User: The target is a DinB-like domain-containing protein from Cytophagales, possibly a single domain of it: MEPSRNNSETLYKSFELTYHLWNKWLSELDFSTLVLVPSSGGWSIGQLYLHLINETNWYLDQVIECLGNSANHSEQMTESAKVMFANNSFPDIKIKGDTAINDSIPQPESKEALLDSFLLMMQKAQEVWTTFLHCDKHGKSQHPGLGYFSPEEWMQYADMHFRHHRKQKDHILAMIHND
The starting design is a 94-residue minibinder: MTAEERHERLLELIERLFAAMKEEAAGDPELAAEYRRRMERLRAFVDDNPGDDSREARYALAQQLQELEQYAKESGVRDLAEQFLVVKLAIALH

Backbone model:
Amino acid sequence: MEPSRNNSETLYKSFELTYHLWNKWLSELDFSTLVLVPSSGGWSIGQLYLHLINETNWYLDQVIECLGNSANHSEQMTESAKVMFANNSFPDIKIKGDTAINDSIPQPESKEALLDSFLLMMQKAQEVWTTFLHCDKHGKSQHPGLGYFSPEEWMQYADMHFRHHRKQKDHILAMIHND
Amino acid sequence: MTAEERHERLLELIERLFAAMKEEAAGDPELAAEYRRRMERLRAFVDDNPGDDSREARYALAQQLQELEQYAKESGVRDLAEQFLVVKLAIALH
Repeated sequence: MEPSRNNSETLYKSFELTYHLWNKWLSELDFSTLVLVPSSGGWSIGQLYLHLINETNWYLDQVIECLGNSANHSEQMTESAKVMFANNSFPDIKIKGDTAINDSIPQPESKEALLDSFLLMMQKAQEVWTTFLHCDKHGKSQHPGLGYFSPEEWMQYADMHFRHHRKQKDHILAMIHND
Repeated sequence: MTAEERHERLLELIERLFAAMKEEAAGDPELAAEYRRRMERLRAFVDDNPGDDSREARYALAQQLQELEQYAKESGVRDLAEQFLVVKLAIALH
């Protein structure tokens, strides 16, 4: 089935709205808050934003990999990924008795640098999406744990990934407030 | 989280997956042996790469968990497939 222009515009608009909400939240926090690690451990808000930026830039690189070719066009996402995409959300991930397993991420250098990186991510998303919409053909690229995604599926995934982390952001803010 | 703390957490998760596998594959020795071989490969990867939290390492781990998840579905062990999926998402795709 050819993706409709309305569906592609809806997916991009959802991501854009998600970006603006997270950007507003970032703008409301001073740098000392952004780099404060909860006493219980884990990421600071600033580290969480860098994680989201780094992962989203990689998802956008996957969209680029899909453009101008038909590689993997008949491949699909896994059955579990189909459920996630149908729900338009990551499942509620709870591993009983575990603490979060977070990547090692440096603190942002400054609030200005973080805001700039976040803006550059959104500018990349816009450029990549504009290129996709004018591209005559595209394939798919592999997500290592969820099978193969099309450009639209990568964009939806990026939005789902941001929304998945909202609870974590709120939890970090609550923890550093009580510290 | 230090690289050592992350490594210890990953090993703890893998041991819990071993325990779940032993419970779910109980009474089927061939199935249990195949799961043990696959799970030991996963454990060896983590043991051989302490402190590697790069995207490449995370995605290699996700690939192995995806293969385990798929094998569990094909073997009809759906509760175990769900556990592999949950751990895959928590570790590699967060």
Where does it sit?

Expert: The binder's helices 1, 3 and 4 face a target loop around Ile95 to Asp103, a helix bearing Glu55 and Trp58, and the stretch from Gln142 to Leu146. Its C-terminal backbone hydrogen-bonds to target His51, His161 and His165. The structures and all effects on binding are computed judgments of a modelled interface, not measurements.

User: What does R58E+Q66E do in helix 3?

Expert: It is computed to be about neutral, so the starting design remains the reference. Binder Arg58 forms salt bridges with target Glu55 and Asp103, whereas Glu58 rests against Pro144. Glu66 loses the contact with target Gly145. New contacts from binder Tyr59 to target Gln142 and His143 may compensate.

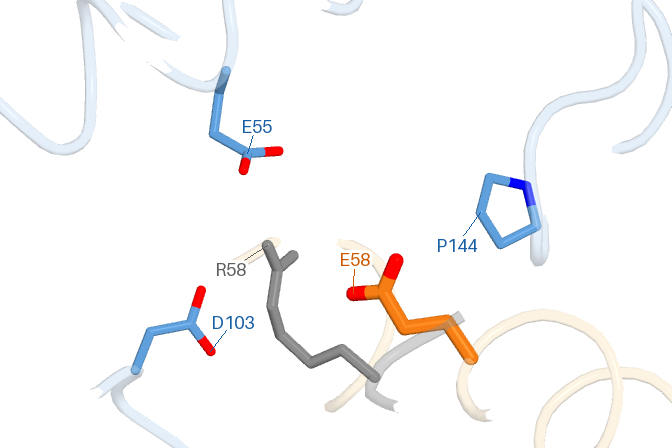
R58E beside target Glu55, Asp103 and Pro144, with the old side chain gray, the new one orange and target residues blue. Dashes in these pictures mark polar contacts in a single prediction; the text follows the consensus of the predictions, so the two can differ.

User: And R55K, in the same helix?

Expert: That is computed to be unfavorable. Lysine keeps the salt bridge to target Glu55 and the packing on Trp58, but drops arginine's hydrogen bond to the Asn54 backbone. Charge alone is apparently not enough.

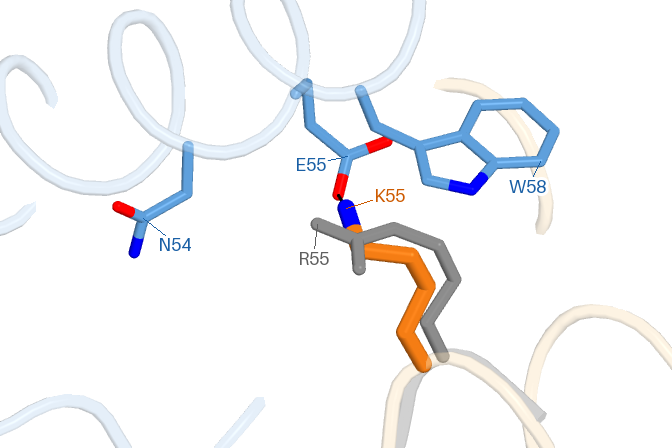
R55K with target Asn54, Glu55 and Trp58.

User: What about M1Q+R58I?

Expert: The pair is computed to be strongly unfavorable. It removes the N-terminal methionine lying against target Ile101, along with Arg58's salt bridges. The mutant cannot be placed reliably, and neither substitution can be blamed alone.

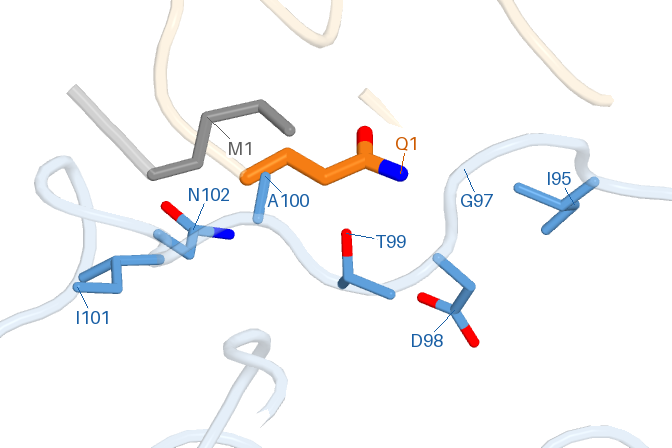
M1Q and the target loop from Ile95 to Asn102.

User: How does R9F fare in helix 1?

Expert: It is computed to be favorable and becomes the reference. Arginine hydrogen-bonds to target Thr99 and touches Ile101; phenylalanine lies against Ile95, Lys96 and Thr99. The ring probably suits the loop's nonpolar surfaces. Binder Met1 also gains backbone hydrogen bonds to target Ala100 and Asn102.

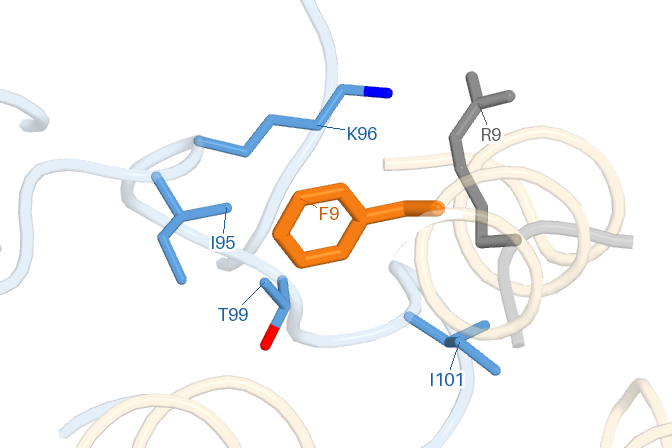
R9F among target Ile95, Lys96, Thr99 and Ile101.

User: And V86Q+H94Q, in helix 4 and at the C-terminus?

Expert: Together they are computed to be favorable, and both carry forward. Gln86 keeps valine's contact with target Ile95 and adds a hydrogen bond to the Lys94 backbone. In the reference, binder His94 contacts target His51, Thr99 and Ala100; Gln94 touches Ile101 while its backbone bonds to His51, His161 and His165. The whole binder shifts, so credit is hard to assign.

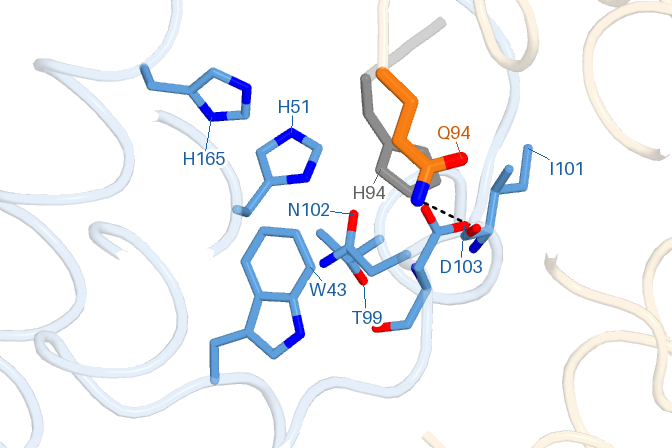
H94Q near target His51, Thr99, Ile101 and His165.

User: What happens with M1Q+A62G?

Expert: This mutant is computed to be highly unfavorable. Gln1 only grazes the target loop where methionine rests on Ala100. Binder position 62 skims target Pro144 and Gly145 either way. Glycine may destabilize helix 3, but the two effects are not separated.

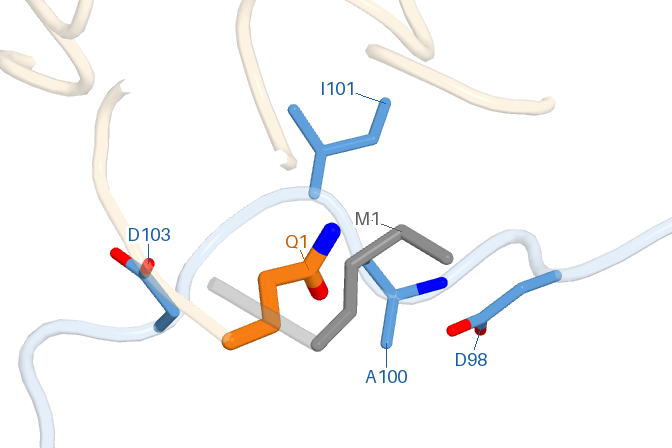
M1Q with target Asp98, Ala100, Ile101 and Asp103.

User: What about D53V+A90F?

Expert: The combination is computed to be favorable, making it the new reference. Binder loop residue Asp53 hydrogen-bonds to target Ser104 but sits near the like-charged Asp103; valine instead packs against Ile101 and Asp103. In helix 4, Ala90 hardly reaches the target, whereas phenylalanine meets Ile93, Ile95, Thr99 and Ile101. Less repulsion and better hydrophobic filling could both contribute.

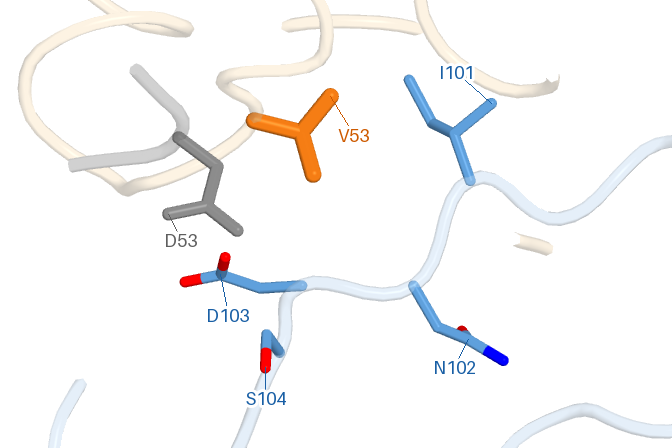
D53V beside target Ile101, Asn102, Asp103 and Ser104.

User: And L13Y, in helix 1?

Expert: The substitution is computed to be very unfavorable. Leucine rests on target Ile95, while tyrosine finds no consistent partner. Binder Phe9 and Phe90 both lose target Ile101, suggesting that the larger ring disturbs neighboring packing.

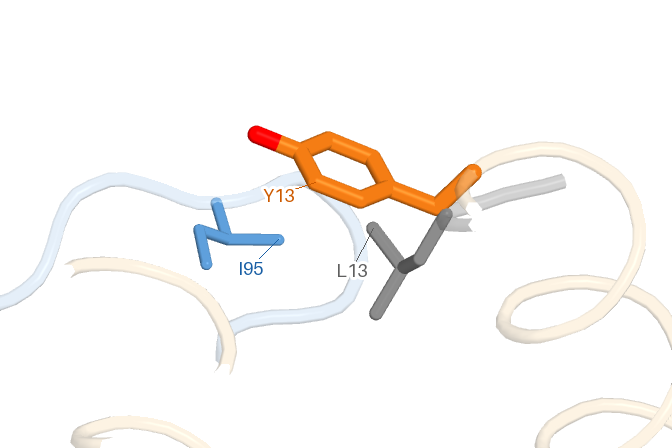
L13Y next to target Ile95.

User: What if it is L13Y+Y59H?

Expert: That is computed to be unfavorable, though less so than L13Y alone. Here Tyr13 retains the contact with target Ile95. His59 keeps tyrosine's packing on target Trp58 and Pro144 but loses His143, hydrogen bond included. These contacts do not clearly explain the smaller penalty.

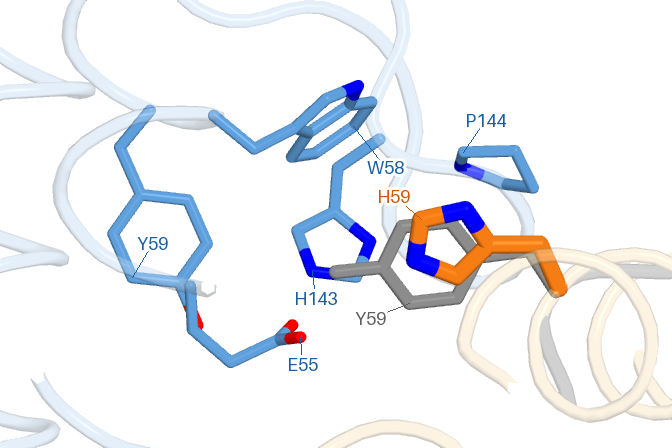
Y59H with target Trp58, His143 and Pro144.

User: How does A62L do?

Expert: It is computed to be strongly unfavorable. Leucine presses on target Pro144, which alanine only brushes, and binder Tyr59 loses its hold on target His143. The extra bulk plausibly displaces that neighbor.

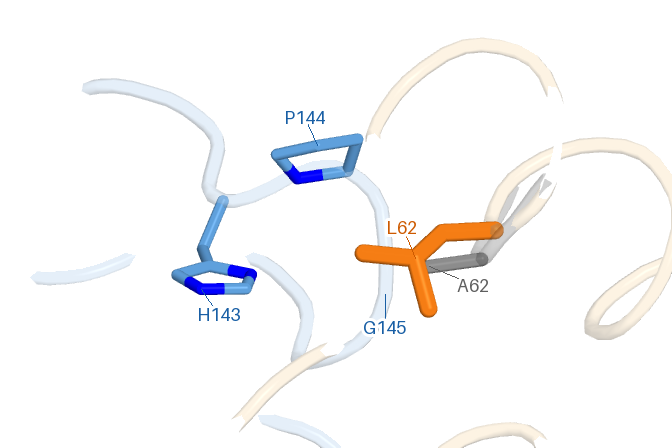
A62L facing target His143, Pro144 and Gly145.

User: And L13F?

Expert: By a wide margin, it is computed to be unfavorable. Phenylalanine touches target Ile95 as leucine does, but binder Phe9 loses target Ile101, just as with tyrosine. That points to the ring's size or shape rather than tyrosine's hydroxyl.

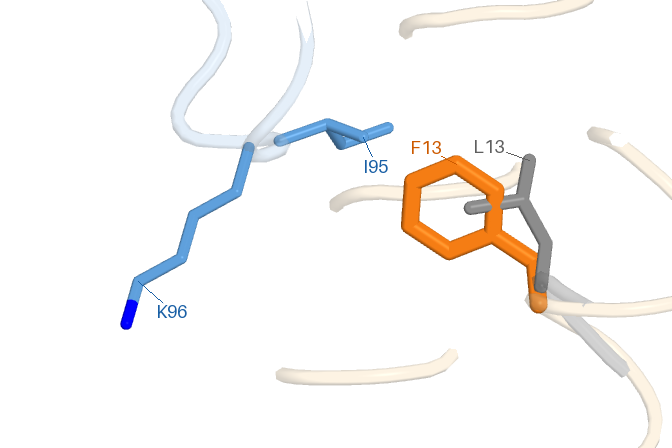
L13F near target Ile95 and Lys96.

User: What does A62V+L93M give?

Expert: A mutant computed to be unfavorable. Valine, like leucine, reaches target Pro144, and binder Tyr59 again loses His143. In helix 4, Met93 keeps target Phe90 and Pro91 but trades Met84 and Tyr157 for Ile93 and a backbone hydrogen bond to His164. Either substitution could be responsible.

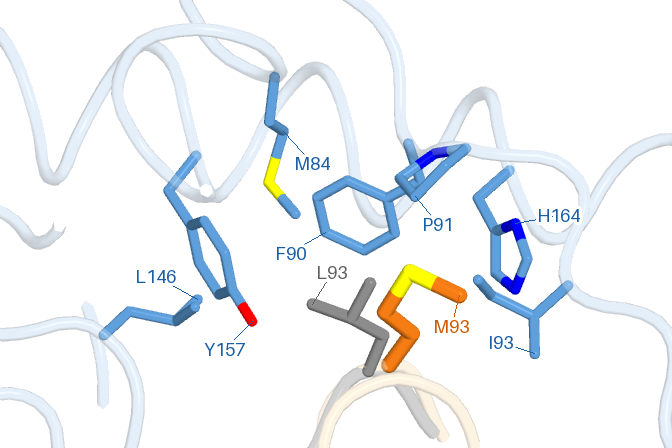
L93M among target Met84, Phe90, Pro91, Ile93, Tyr157 and His164.

User: What about M1F+R58E?

Expert: The two are computed to be severely unfavorable, with no dependable placement on the target. In the reference, Met1 just skims target Ala100 and Ile101, while Arg58 pairs with Glu55. Glu58 might repel that acid, but it is tolerated alongside Q66E in the starting design, so the cause is uncertain.

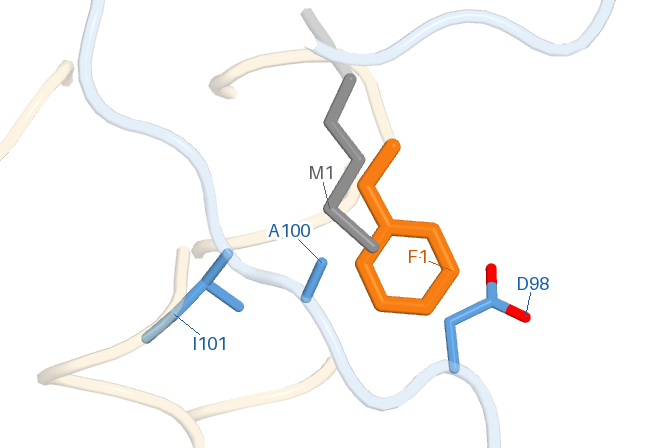
M1F, laid onto the reference's pose, near target Asp98, Ala100 and Ile101.

User: And A92I, in helix 4?

Expert: It is computed to be unfavorable. Alanine lightly touches target His143 and Tyr157; isoleucine packs against His143 and Leu146. The contacts do not explain the loss, though the space may be tight for a branched side chain.

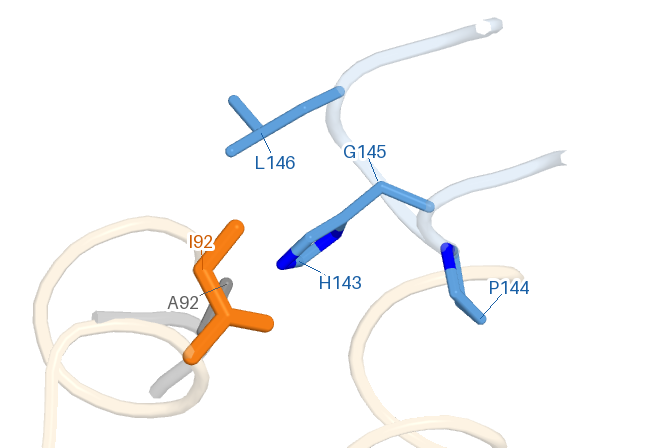
A92I beside target His143 and Leu146.

User: How does Y59M compare?

Expert: It is computed to make little difference, and the reference stands. Methionine preserves packing on target Trp58, His143 and Pro144 without tyrosine's hydrogen bond to His143. Covering that surface seems to matter more than the bond.

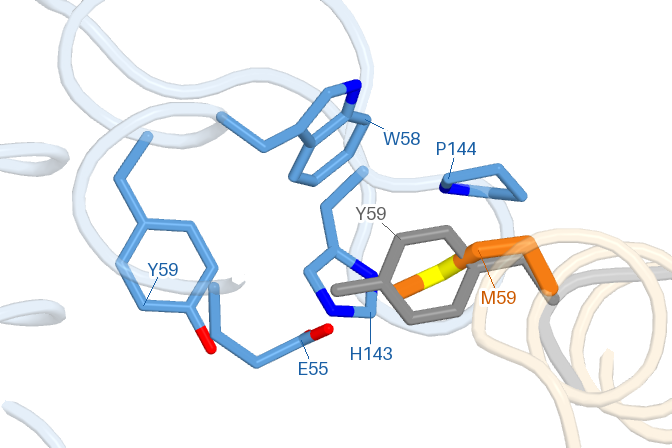
Y59M against target Trp58, His143 and Pro144.

User: What about L13A+V53R?

Expert: This pairing is computed to be heavily unfavorable. Ala13 falls short of target Ile95, and binder Phe9 loses Ile101. Arg53 keeps valine's contacts and adds target Asn102, but forms no salt bridge with Asp103. The lost leucine is a plausible cause, although it is not isolated here.

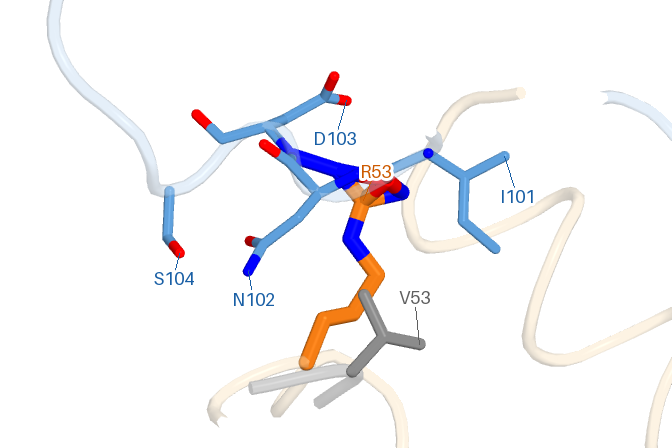
V53R with target Ile101, Asn102, Asp103 and Ser104.

User: And R58T?

Expert: On its own, it is computed to be strongly unfavorable. Threonine gives up the salt bridge to target Glu55 and scarcely reaches Pro144, while binder Phe9, Val53 and Arg55 each lose a packing contact. This reference seems to rely on Arg58, although the starting design tolerates R58E+Q66E.

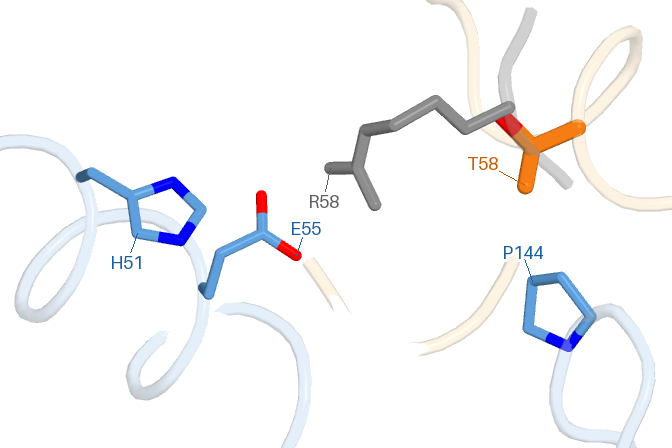
R58T near target His51, Glu55 and Pro144.

User: Which design comes out best overall?

Expert: The one carrying R9F+D53V+V86Q+A90F+H94Q. It is computed to be far more favorable than the start, with a confidently predicted interface.
Its sequence is: MTAEERHEFLLELIERLFAAMKEEAAGDPELAAEYRRRMERLRAFVDDNPGDVSREARYALAQQLQELEQYAKESGVRDLAEQFLQVKLFIALQ

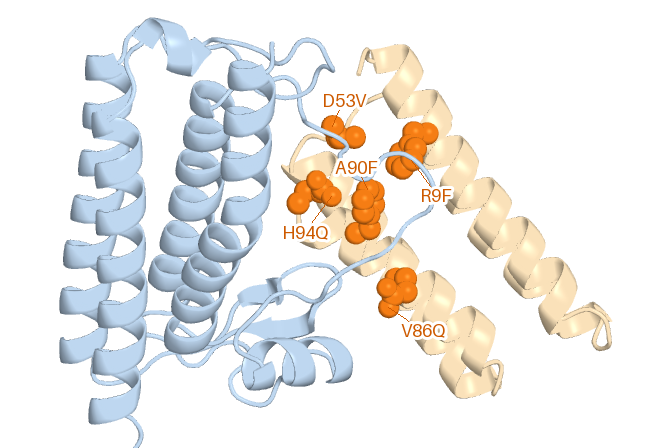
The final complex, with the target pale blue, the binder pale orange and side chains that differ from the start as orange spheres.

User: So what does this target want from a binder?

Expert: The predictions favor hydrophobic cover for target Ile93, Ile95 and Ile101, supplied by binder Phe9, Leu13, Val53, Leu89 and Phe90. They favor arginines at binder positions 55 and 58 opposite target Glu55, and tyrosine or methionine at 59 across Trp58, His143 and Pro144. Binder Leu93 sits against target Met84, Phe90, Pro91 and Tyr157, and the backbone of binder Gln94 engages target His51, His161 and His165. Support for Val53 and Phe90, like that for Gln86 and Gln94, comes only from paired substitutions.

On the binder, the predictions argue against aromatic rings at 13, lysine at 55, threonine at 58, and added bulk at Ala62 or Ala92, where more contact comes with weaker predicted binding.